The target is a bacterial protein of the YkgJ cysteine cluster family. Its site is a patch of helix, strand and loop, which a 92-residue minibinder meets with its second and third helices.

Target sequence: MPNPPPAAEEQTTWYGAGLSFACTACGGCCTGPPGYVWYDDEEEQALADHFGLSRFDFRQKYAKRKHGRWTLDEVRRGRDHDCVFLVRDERGHGKCGVYALRPTQCRTWPFWASNLKTERSWREAAAHCPGMKVPGEPGGNFVPAADIRVTAASNPPGL

Starting binder: SLNFTDGEWERKYEAYLQRLREYHGGNLTPEAEASIKDMYNTFKEVMKSKPNATDAEIADTAWKGVKHELGDYFSEEELRTMSRILLEVLAQ

Structure prediction before any mutation:
């Protein structure tokens, strides 16, 4: 009798057993080196409505145009570049001031293609995000590999 | 003073795009044209929300829109001309 066919080759990723993550609300992903937070038209309209602005005025106040796409603006603070929506509490701890309305890119952290490329990439990102757990580390909320792939696929291009 | 119907806004877009094609020698890239259309539509939206805008406010809004959205495609001299052309088309 023939052997069963082998498993499909697409499933062979280093995170096949899943990964663990739980946001600690540290604000770290909203500051640091210069970067892009891409957003789409639907996300723009929701943010503009939240502030009582036209999309035009939202763009002027909170966004910049790069590579034919809209990205949230940044505020320079010394060597760091804070997302325009980073808000600091009385003790100086940062958080996103529009957390419920975050662009897809921000909602899907840390499950970006760049972080998922290799286990090393994941570990490098985890050094700056206490909510990310490396394989074997206890804590966080478990996410199966299939769900990680769905989440990563929902991101704008170039993450 | 930009109290136009949707049809008038569309005809003015077509005139604007024609003037830009003439200014740029007949060739705008598809990416630049898409950004011109996006800029025009958001400009239209904000102007509809400000029916009492003065001529100076309209000119400032046109410049800000052209510069902010089209700045990757054109020089500052070109952007200033494209803003002036927009105002000329809207005044017709």
């Amino acid at each position: 009798m023939p052997n069963p066919p082998p498993a499909a080759e697409e499933q062979t990723t280093w995170y096949g057993a899943g990964l663990s993550f739980a946001c600690t609300a540290c604000g770290g992903c909203c500051t640091g080196p210069p970067g892009y937070v891409w957003y789409d038209d639907e996300e723009e309209q929701a943010l503009a409505d939240h502030f009582g602005l036209s999309r035009f005025d939202f763009r002027q106040k909170y966004a910049k145009r790069k590579h034919g796409r809209w990205t949230l603006d940044e505020v320079r603070r010394g060597r760091d570049h804070d997302c325009v929506f980073l808000v600091r509490d009385e003790r100086g701890h940062g958080k996103c001031g529009v957390y419920a309305l975050r662009p897809t890119q921000c909602r899907t952290w840390p499950f970006w293609a760049s972080n998922l490329k290799t286990e090393r990439s994941w570990r490098e990102a985890a050094a700056h995000c206490p909510g990310m757990k490396v394989p074997g580390e206890p804590g966080g909320n478990f996410v199966p590999a299939a769900d990680i792939r769905v989440t990563a696929a929902s991101n704008p291009p170039g993450l | 003073s930009l109290n136009f119907t949707d049809g008038e806004w569309e005809r003015k877009y077509e005139a604007y795009l024609q003037r830009l094609r003439e200014y740029h020698g007949g060739n705008l890239t598809p990416e630049a044209e898409a950004s011109i259309k996006d800029m025009y539509n958001t400009f239209k939206e904000v102007m509809k929300s400000k029916p009492n805008a003065t001529d100076a406010e309209i000119a400032d809004t046109a410049w800000k829109g052209v510069k902010h959205e089209l700045g990757d495609y054109f020089s500052e001299e070109e952007l200033r001309t494209m803003s002036r052309i927009l105002l000329e088309v809207l005044a017709q």

On the target, the site comprises helical residues D41, R55, F56, D57, R59 and Q60, strand residues A63, R65, K66 and W70, and loop residues S54, H67 and G68. All structures and binding effects here are computed, and none has been checked by experiment. Mutations are always in the binder, and each mutant is built on and compared with the running best, initially the starting binder.

T61G/H68L ranks far worse. In helix 3, T61 rests against target F56, while H68 hydrogen-bonds to the backbone of target R59 and A63 and lies against R59, Q60 and W70. The mutant cannot be placed reliably. Glycine removes a side chain and may loosen the helix, and leucine gives up the hydrogen bonds, but their effects are not separated.

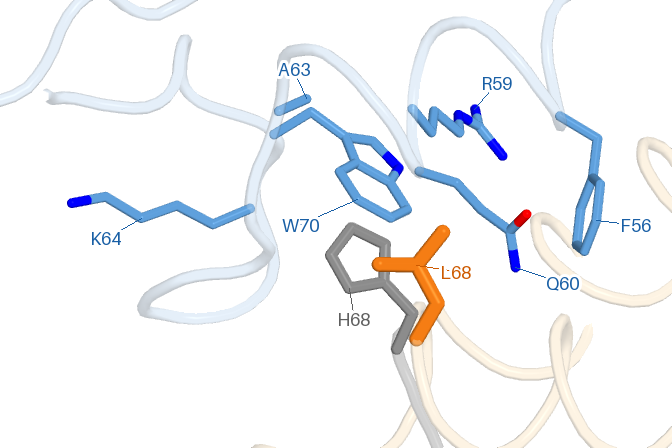
H68L near target R59, Q60, A63 and W70, with the old side chain in gray, the new one in orange and target residues in blue. Each close-up shows one of several predicted models, with close polar atoms joined by dashes; only those that persist from model to model count as bonds in the text.

H68S/Y73L is predicted to diminish binding sharply, and its position on the target is uncertain. Serine is probably too short to cover target R59, Q60 and W70 as histidine does. Binder Y73 only grazes target G68, though its replacement may also contribute.

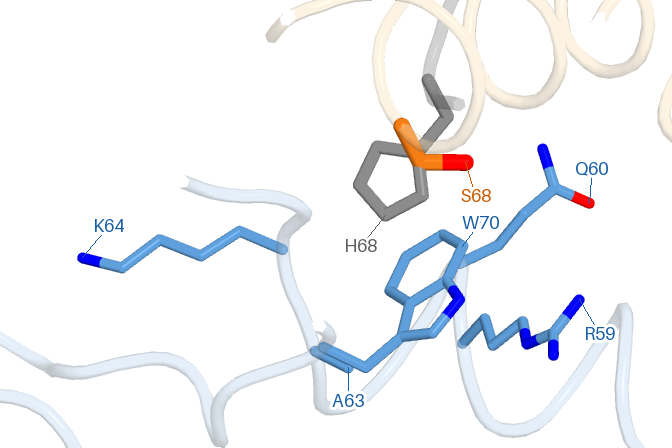
H68S with target R59, Q60, A63 and W70.

S35L/T42Y ranks much worse, with no dependable binding mode. Both positions are in helix 2. Leucine cannot keep the hydrogen bond from S35 to target R65, and tyrosine may be too bulky where T42 meets target F56.

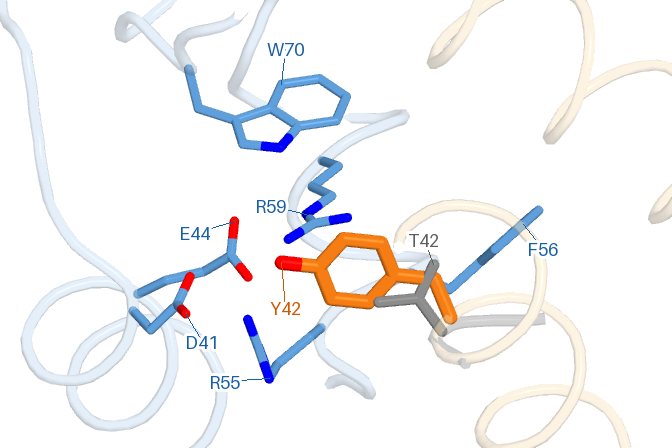
T42Y overlaid on the earlier design's pose, near target R55, F56 and R59.

For V46M/K50E, the prediction is a steep drop in binding. V46 in helix 2 contacts target S54 and F56, and K50 in the following loop forms a salt bridge with target D57. The mutant's placement is unresolved, but turning that bridge into a pairing of two acids is a plausible cost.

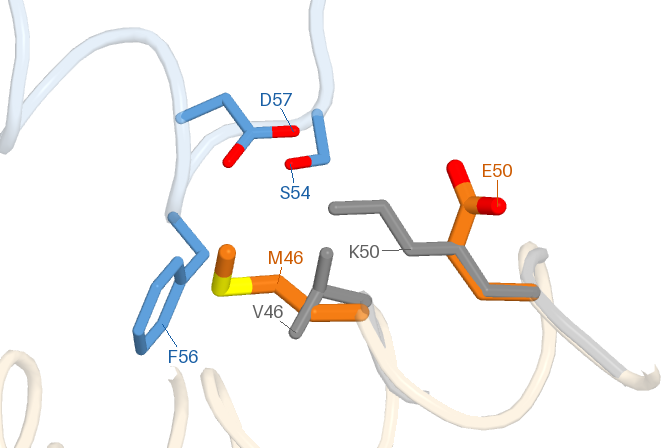
V46M/K50E overlaid on the earlier design's pose, with target S54, F56 and D57.

S35E ranks about the same. The hydrogen bond to target R65 becomes a salt bridge, and binder D72 gains one with target K66. However, the bridges from binder D38 to target R59 and binder K50 to target D57 disappear, so gains and losses may cancel. The starting binder remains the running best.

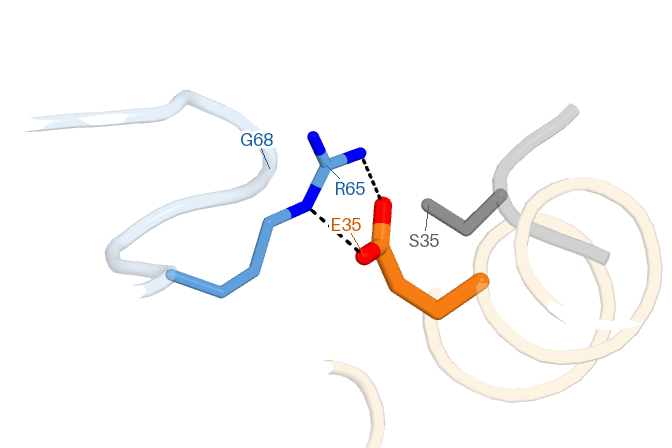
S35E beside target R65 and G68.

T61E/Y73D ranks far worse and yields no trustworthy complex. Glutamate puts a charge against the ring of target F56 and near acidic D57, probably a poor setting for it. Aspartate also strips the ring from binder position 73, at the edge of the site by target G68.

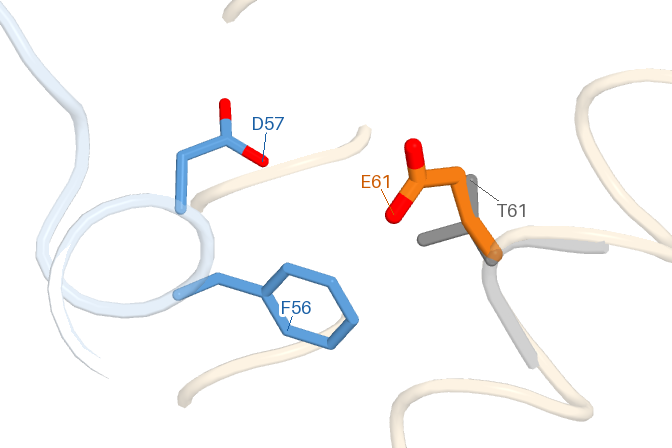
T61E overlaid on the earlier design's pose, beside target F56 and D57.

K64R/E69L is expected to diminish binding greatly, and the model cannot settle on a placement. Binder K64 has a backbone hydrogen bond with target Q60, which arginine could in principle keep. E69 in helix 3 forms salt bridges with target R59 and R65 and lies against W70. Leucine cannot balance those arginines, making it the likelier culprit.

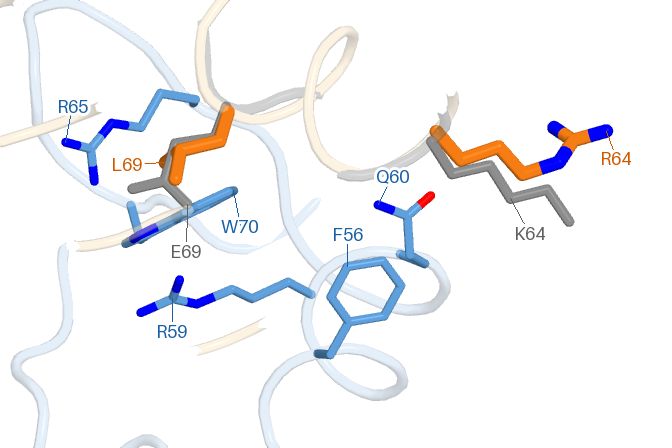
K64R/E69L overlaid on the earlier design's pose, with target R59, Q60, R65 and W70.

D38Y/K64Y also ranks much worse, with its docking in doubt. D38 in helix 2 sits near the like charge of target D41 but forms a salt bridge with R59. Tyrosine removes both the repulsion and the attraction, and either new ring, here or by target Q60, could crowd the interface.

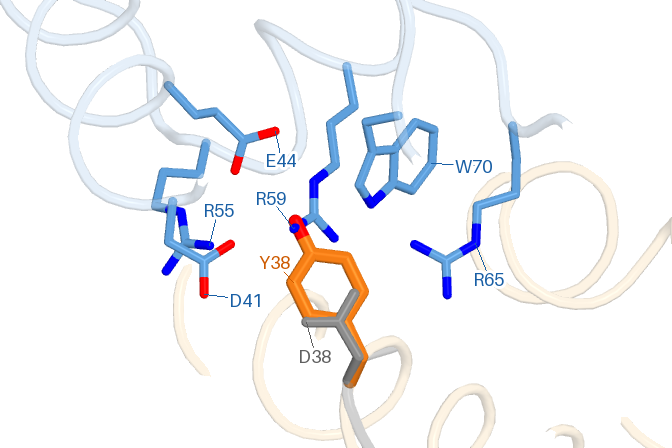
D38Y overlaid on the earlier design's pose, near target D41, R59 and W70.

T42I/G65F brings a large predicted loss of binding and no reliable pose. Isoleucine replaces the threonine hydroxyl with hydrocarbon beside target F56. Binder G65 in helix 3 just brushes target F56 and Q60, and there may be no room for a ring between it and the target helix.

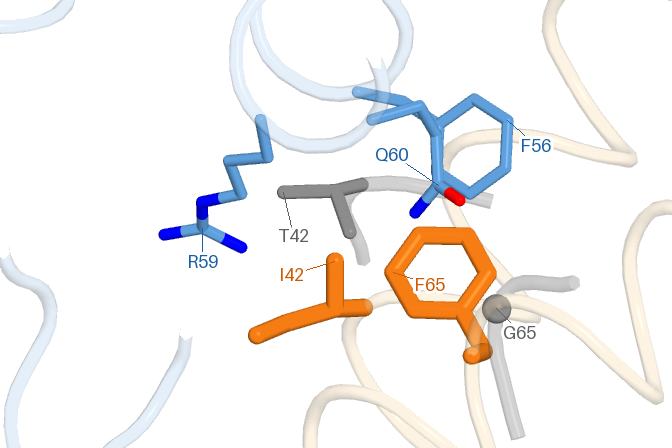
T42I/G65F with target F56, R59 and Q60.

V46A/T61F ranks better. Alanine keeps the contact with target F56 but loses S54, phenylalanine takes over threonine's contact with F56, and binder T42 now reaches target R59. An aromatic partner may suit F56, with the smaller alanine making room, though neither mutation is tested alone. Both carry forward in the new running best.

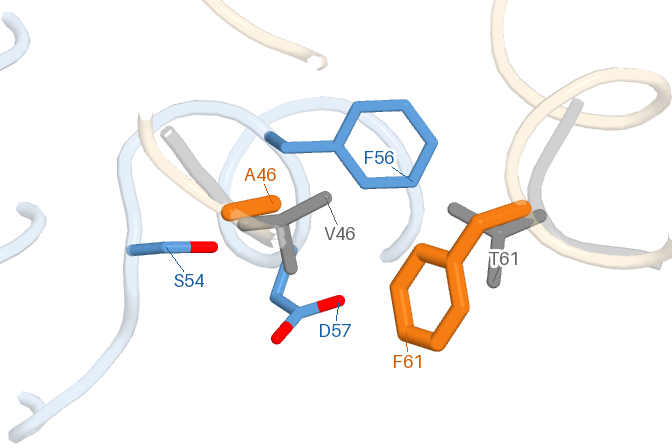
V46A/T61F with target S54, F56 and D57.

S35E/G65A ranks far worse. E35 again forms a salt bridge with target R65, and binder A65 only skims F56, but binder D38 loses its bridge to target R59 and its hydrogen bond to W70. Since S35E alone changed little in the starting binder, suspicion falls on the alanine: even a methyl group may shift the helices where glycine fits.

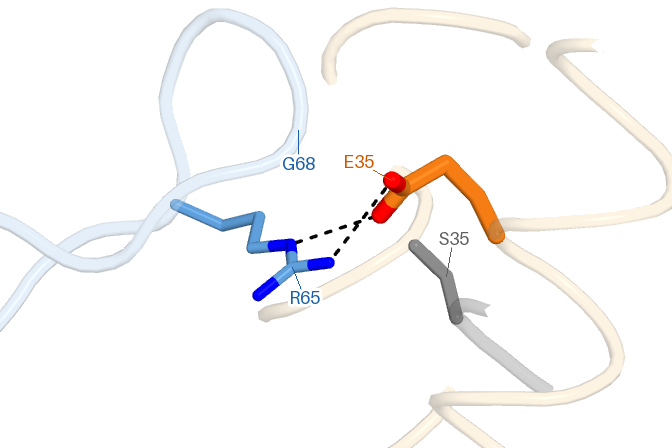
S35E with target R65 and G68.

A32Q/A46Y is predicted to boost binding. Binder position 32 makes no lasting target contact before or after. Where A46 touched only target F56, tyrosine spans S54, F56 and D57 and hydrogen-bonds to D57, so it probably accounts for the gain. Binder E31 also reaches target H67 and G68, while the K50 bridge to target D57 and the F61 contact with target F56 are lost. This mutant becomes the running best.

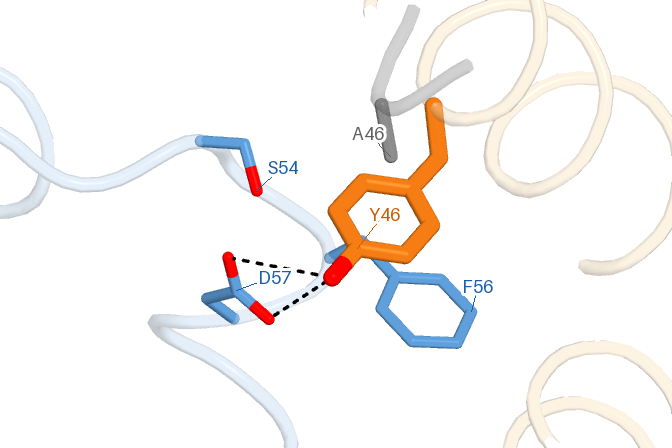
A46Y with target S54, F56 and D57.

H68L ranks better and joins the running best. Leucine gives up the hydrogen bonds to the backbone of target R59 and A63 but still lies against R59, Q60 and W70. A nonpolar side chain may suit the tryptophan ring and the hydrocarbon stems of its neighbors better than histidine does. The poor showing of T61G/H68L therefore probably reflects the glycine or the different background.

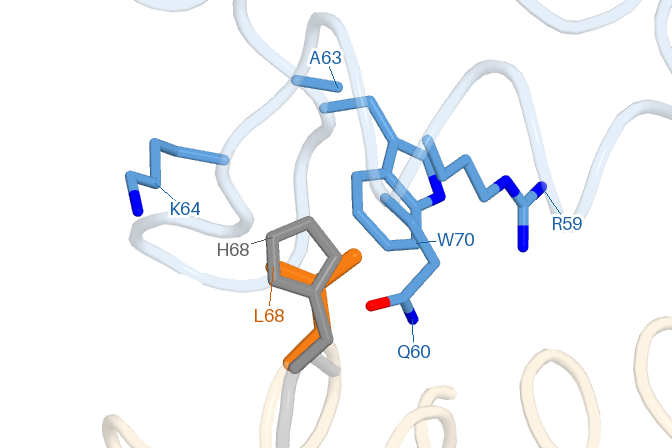
H68L with target R59, Q60, A63 and W70.

T42L/L68F is predicted to diminish binding severely, leaving the pose undetermined. In the running best, T42 contacts target F56 and R59 and hydrogen-bonds to R59, a bond leucine cannot make. Phenylalanine may also overfill the space that binder L68 occupies among target R59, Q60 and W70.

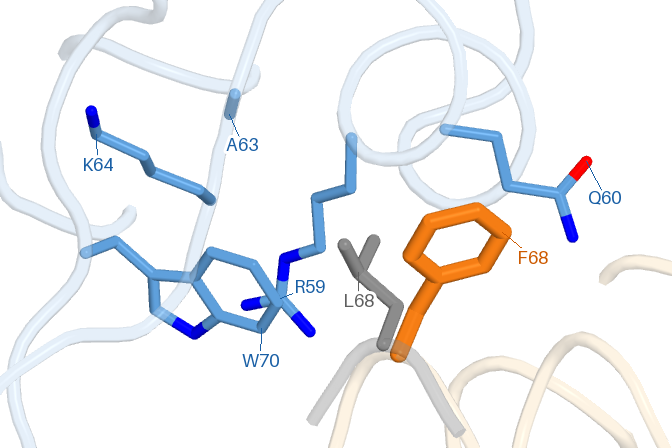
L68F with target R59, Q60, A63 and W70.

With S35E/E69H, the design ranks much worse. Histidine still touches target W70, but the salt bridges from binder position 69 to target R59 and R65 are gone, as are binder E31's contacts with target G68. E35 does pair with R65, yet an acid there apparently cannot stand in for one that engages both arginines.

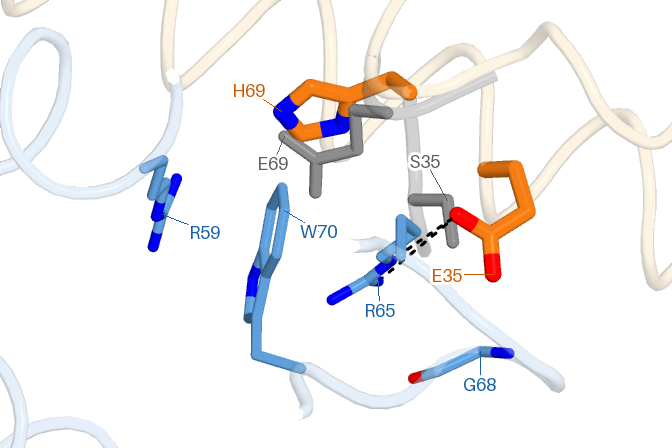
S35E/E69H with target R59, R65, G68 and W70.

T42S/E69Y ranks far worse. Serine scarcely reaches target F56 and R59 and loses threonine's hydrogen bond. Tyrosine lies against target R65 and W70 and hydrogen-bonds to R59, but carries no charge. Binder D38 also shifts its salt bridge from target R59 to R65, leaving R59 without either acid, which may explain much of the loss.

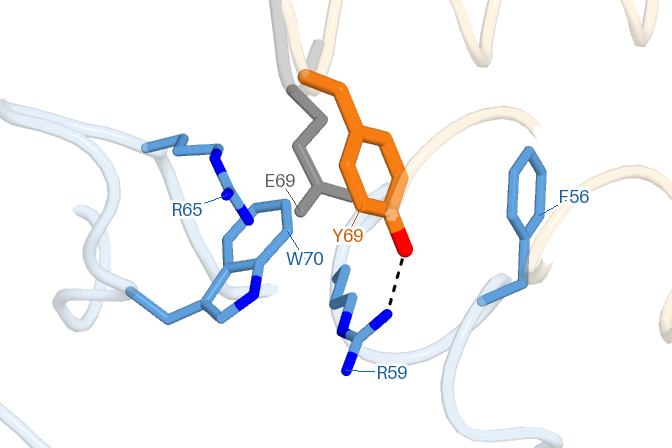
E69Y with target F56, R59, R65 and W70.

D38E/Y46R is predicted to diminish binding heavily, and no clear placement emerges. Glutamate keeps the charge, but its extra length may upset the bonds from binder D38 to target R59 and W70. Arginine could pair with target D57, yet lacks the ring that Y46 lays over S54 and F56.

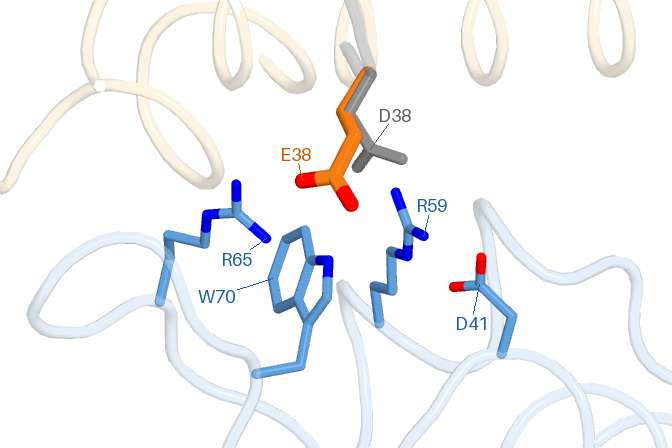
D38E overlaid on the earlier design's pose, with target D41, R59, R65 and W70.

E45D/L68V ranks worse. Binder E45 in helix 2 only glances off target R55, and aspartate makes no consistent contact. Valine keeps target Q60 and W70 but no longer reaches R59, and binder D38 loses its hydrogen bond to W70. Valine's shorter reach and lower helix propensity are likely costs, and neither mutation is kept.

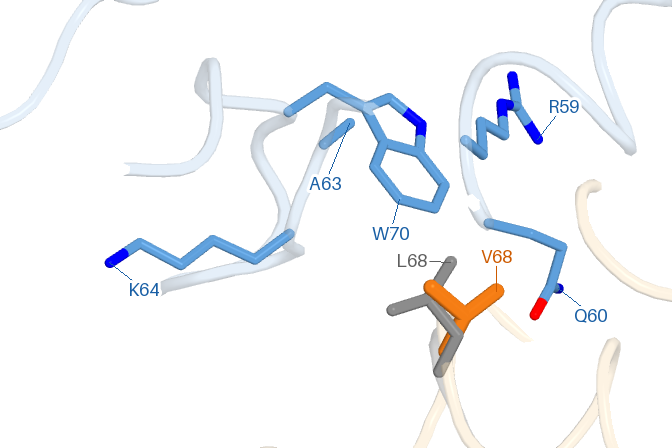
L68V with target R59, Q60, A63 and W70.

The best design overall is the one completed by H68L, carrying A32Q/V46Y/T61F/H68L relative to the start. It ranks far better than the starting binder, and its interface is predicted with confidence.

Final binder: SLNFTDGEWERKYEAYLQRLREYHGGNLTPEQEASIKDMYNTFKEYMKSKPNATDAEIADFAWKGVKLELGDYFSEEELRTMSRILLEVLAQ

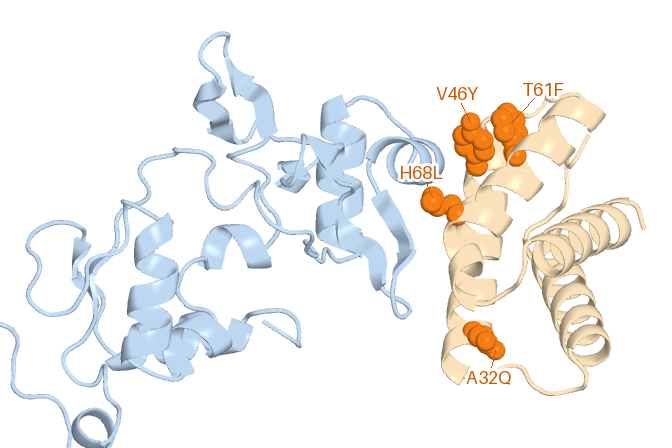
The final complex, with the target in pale blue, the binder in pale orange and side chains that differ from the start as orange spheres.

Against this target, the predictions favor a binder that combines nonpolar cover for F56 and W70 with acidic partners for R59 and R65. On the binder, that means tyrosine at 46 to span target S54, F56 and D57, and a medium-sized nonpolar residue at 68, best leucine, against target R59, Q60 and W70. Glutamate at 69 serves both arginines, while aspartate at 38 and threonine at 42 hold R59. Phenylalanine at 61 arrived with a gain, though it ends without a steady target contact. Around the rim, binder S35 hydrogen-bonds to target R65, K64 to Q60, and E31 and Y73 to the G68 backbone, while D72 pairs with target K66.

The predictions argue against removing the charge at binder position 69, replacing D38 or T42, adding a side chain at G65, putting glycine or an acid at 61, or making 68 much smaller or larger. These cautions are inferred from double mutants, so the share of each mutation is uncertain. An added salt bridge, as at position 35, brings no predicted gain when others are lost along with it.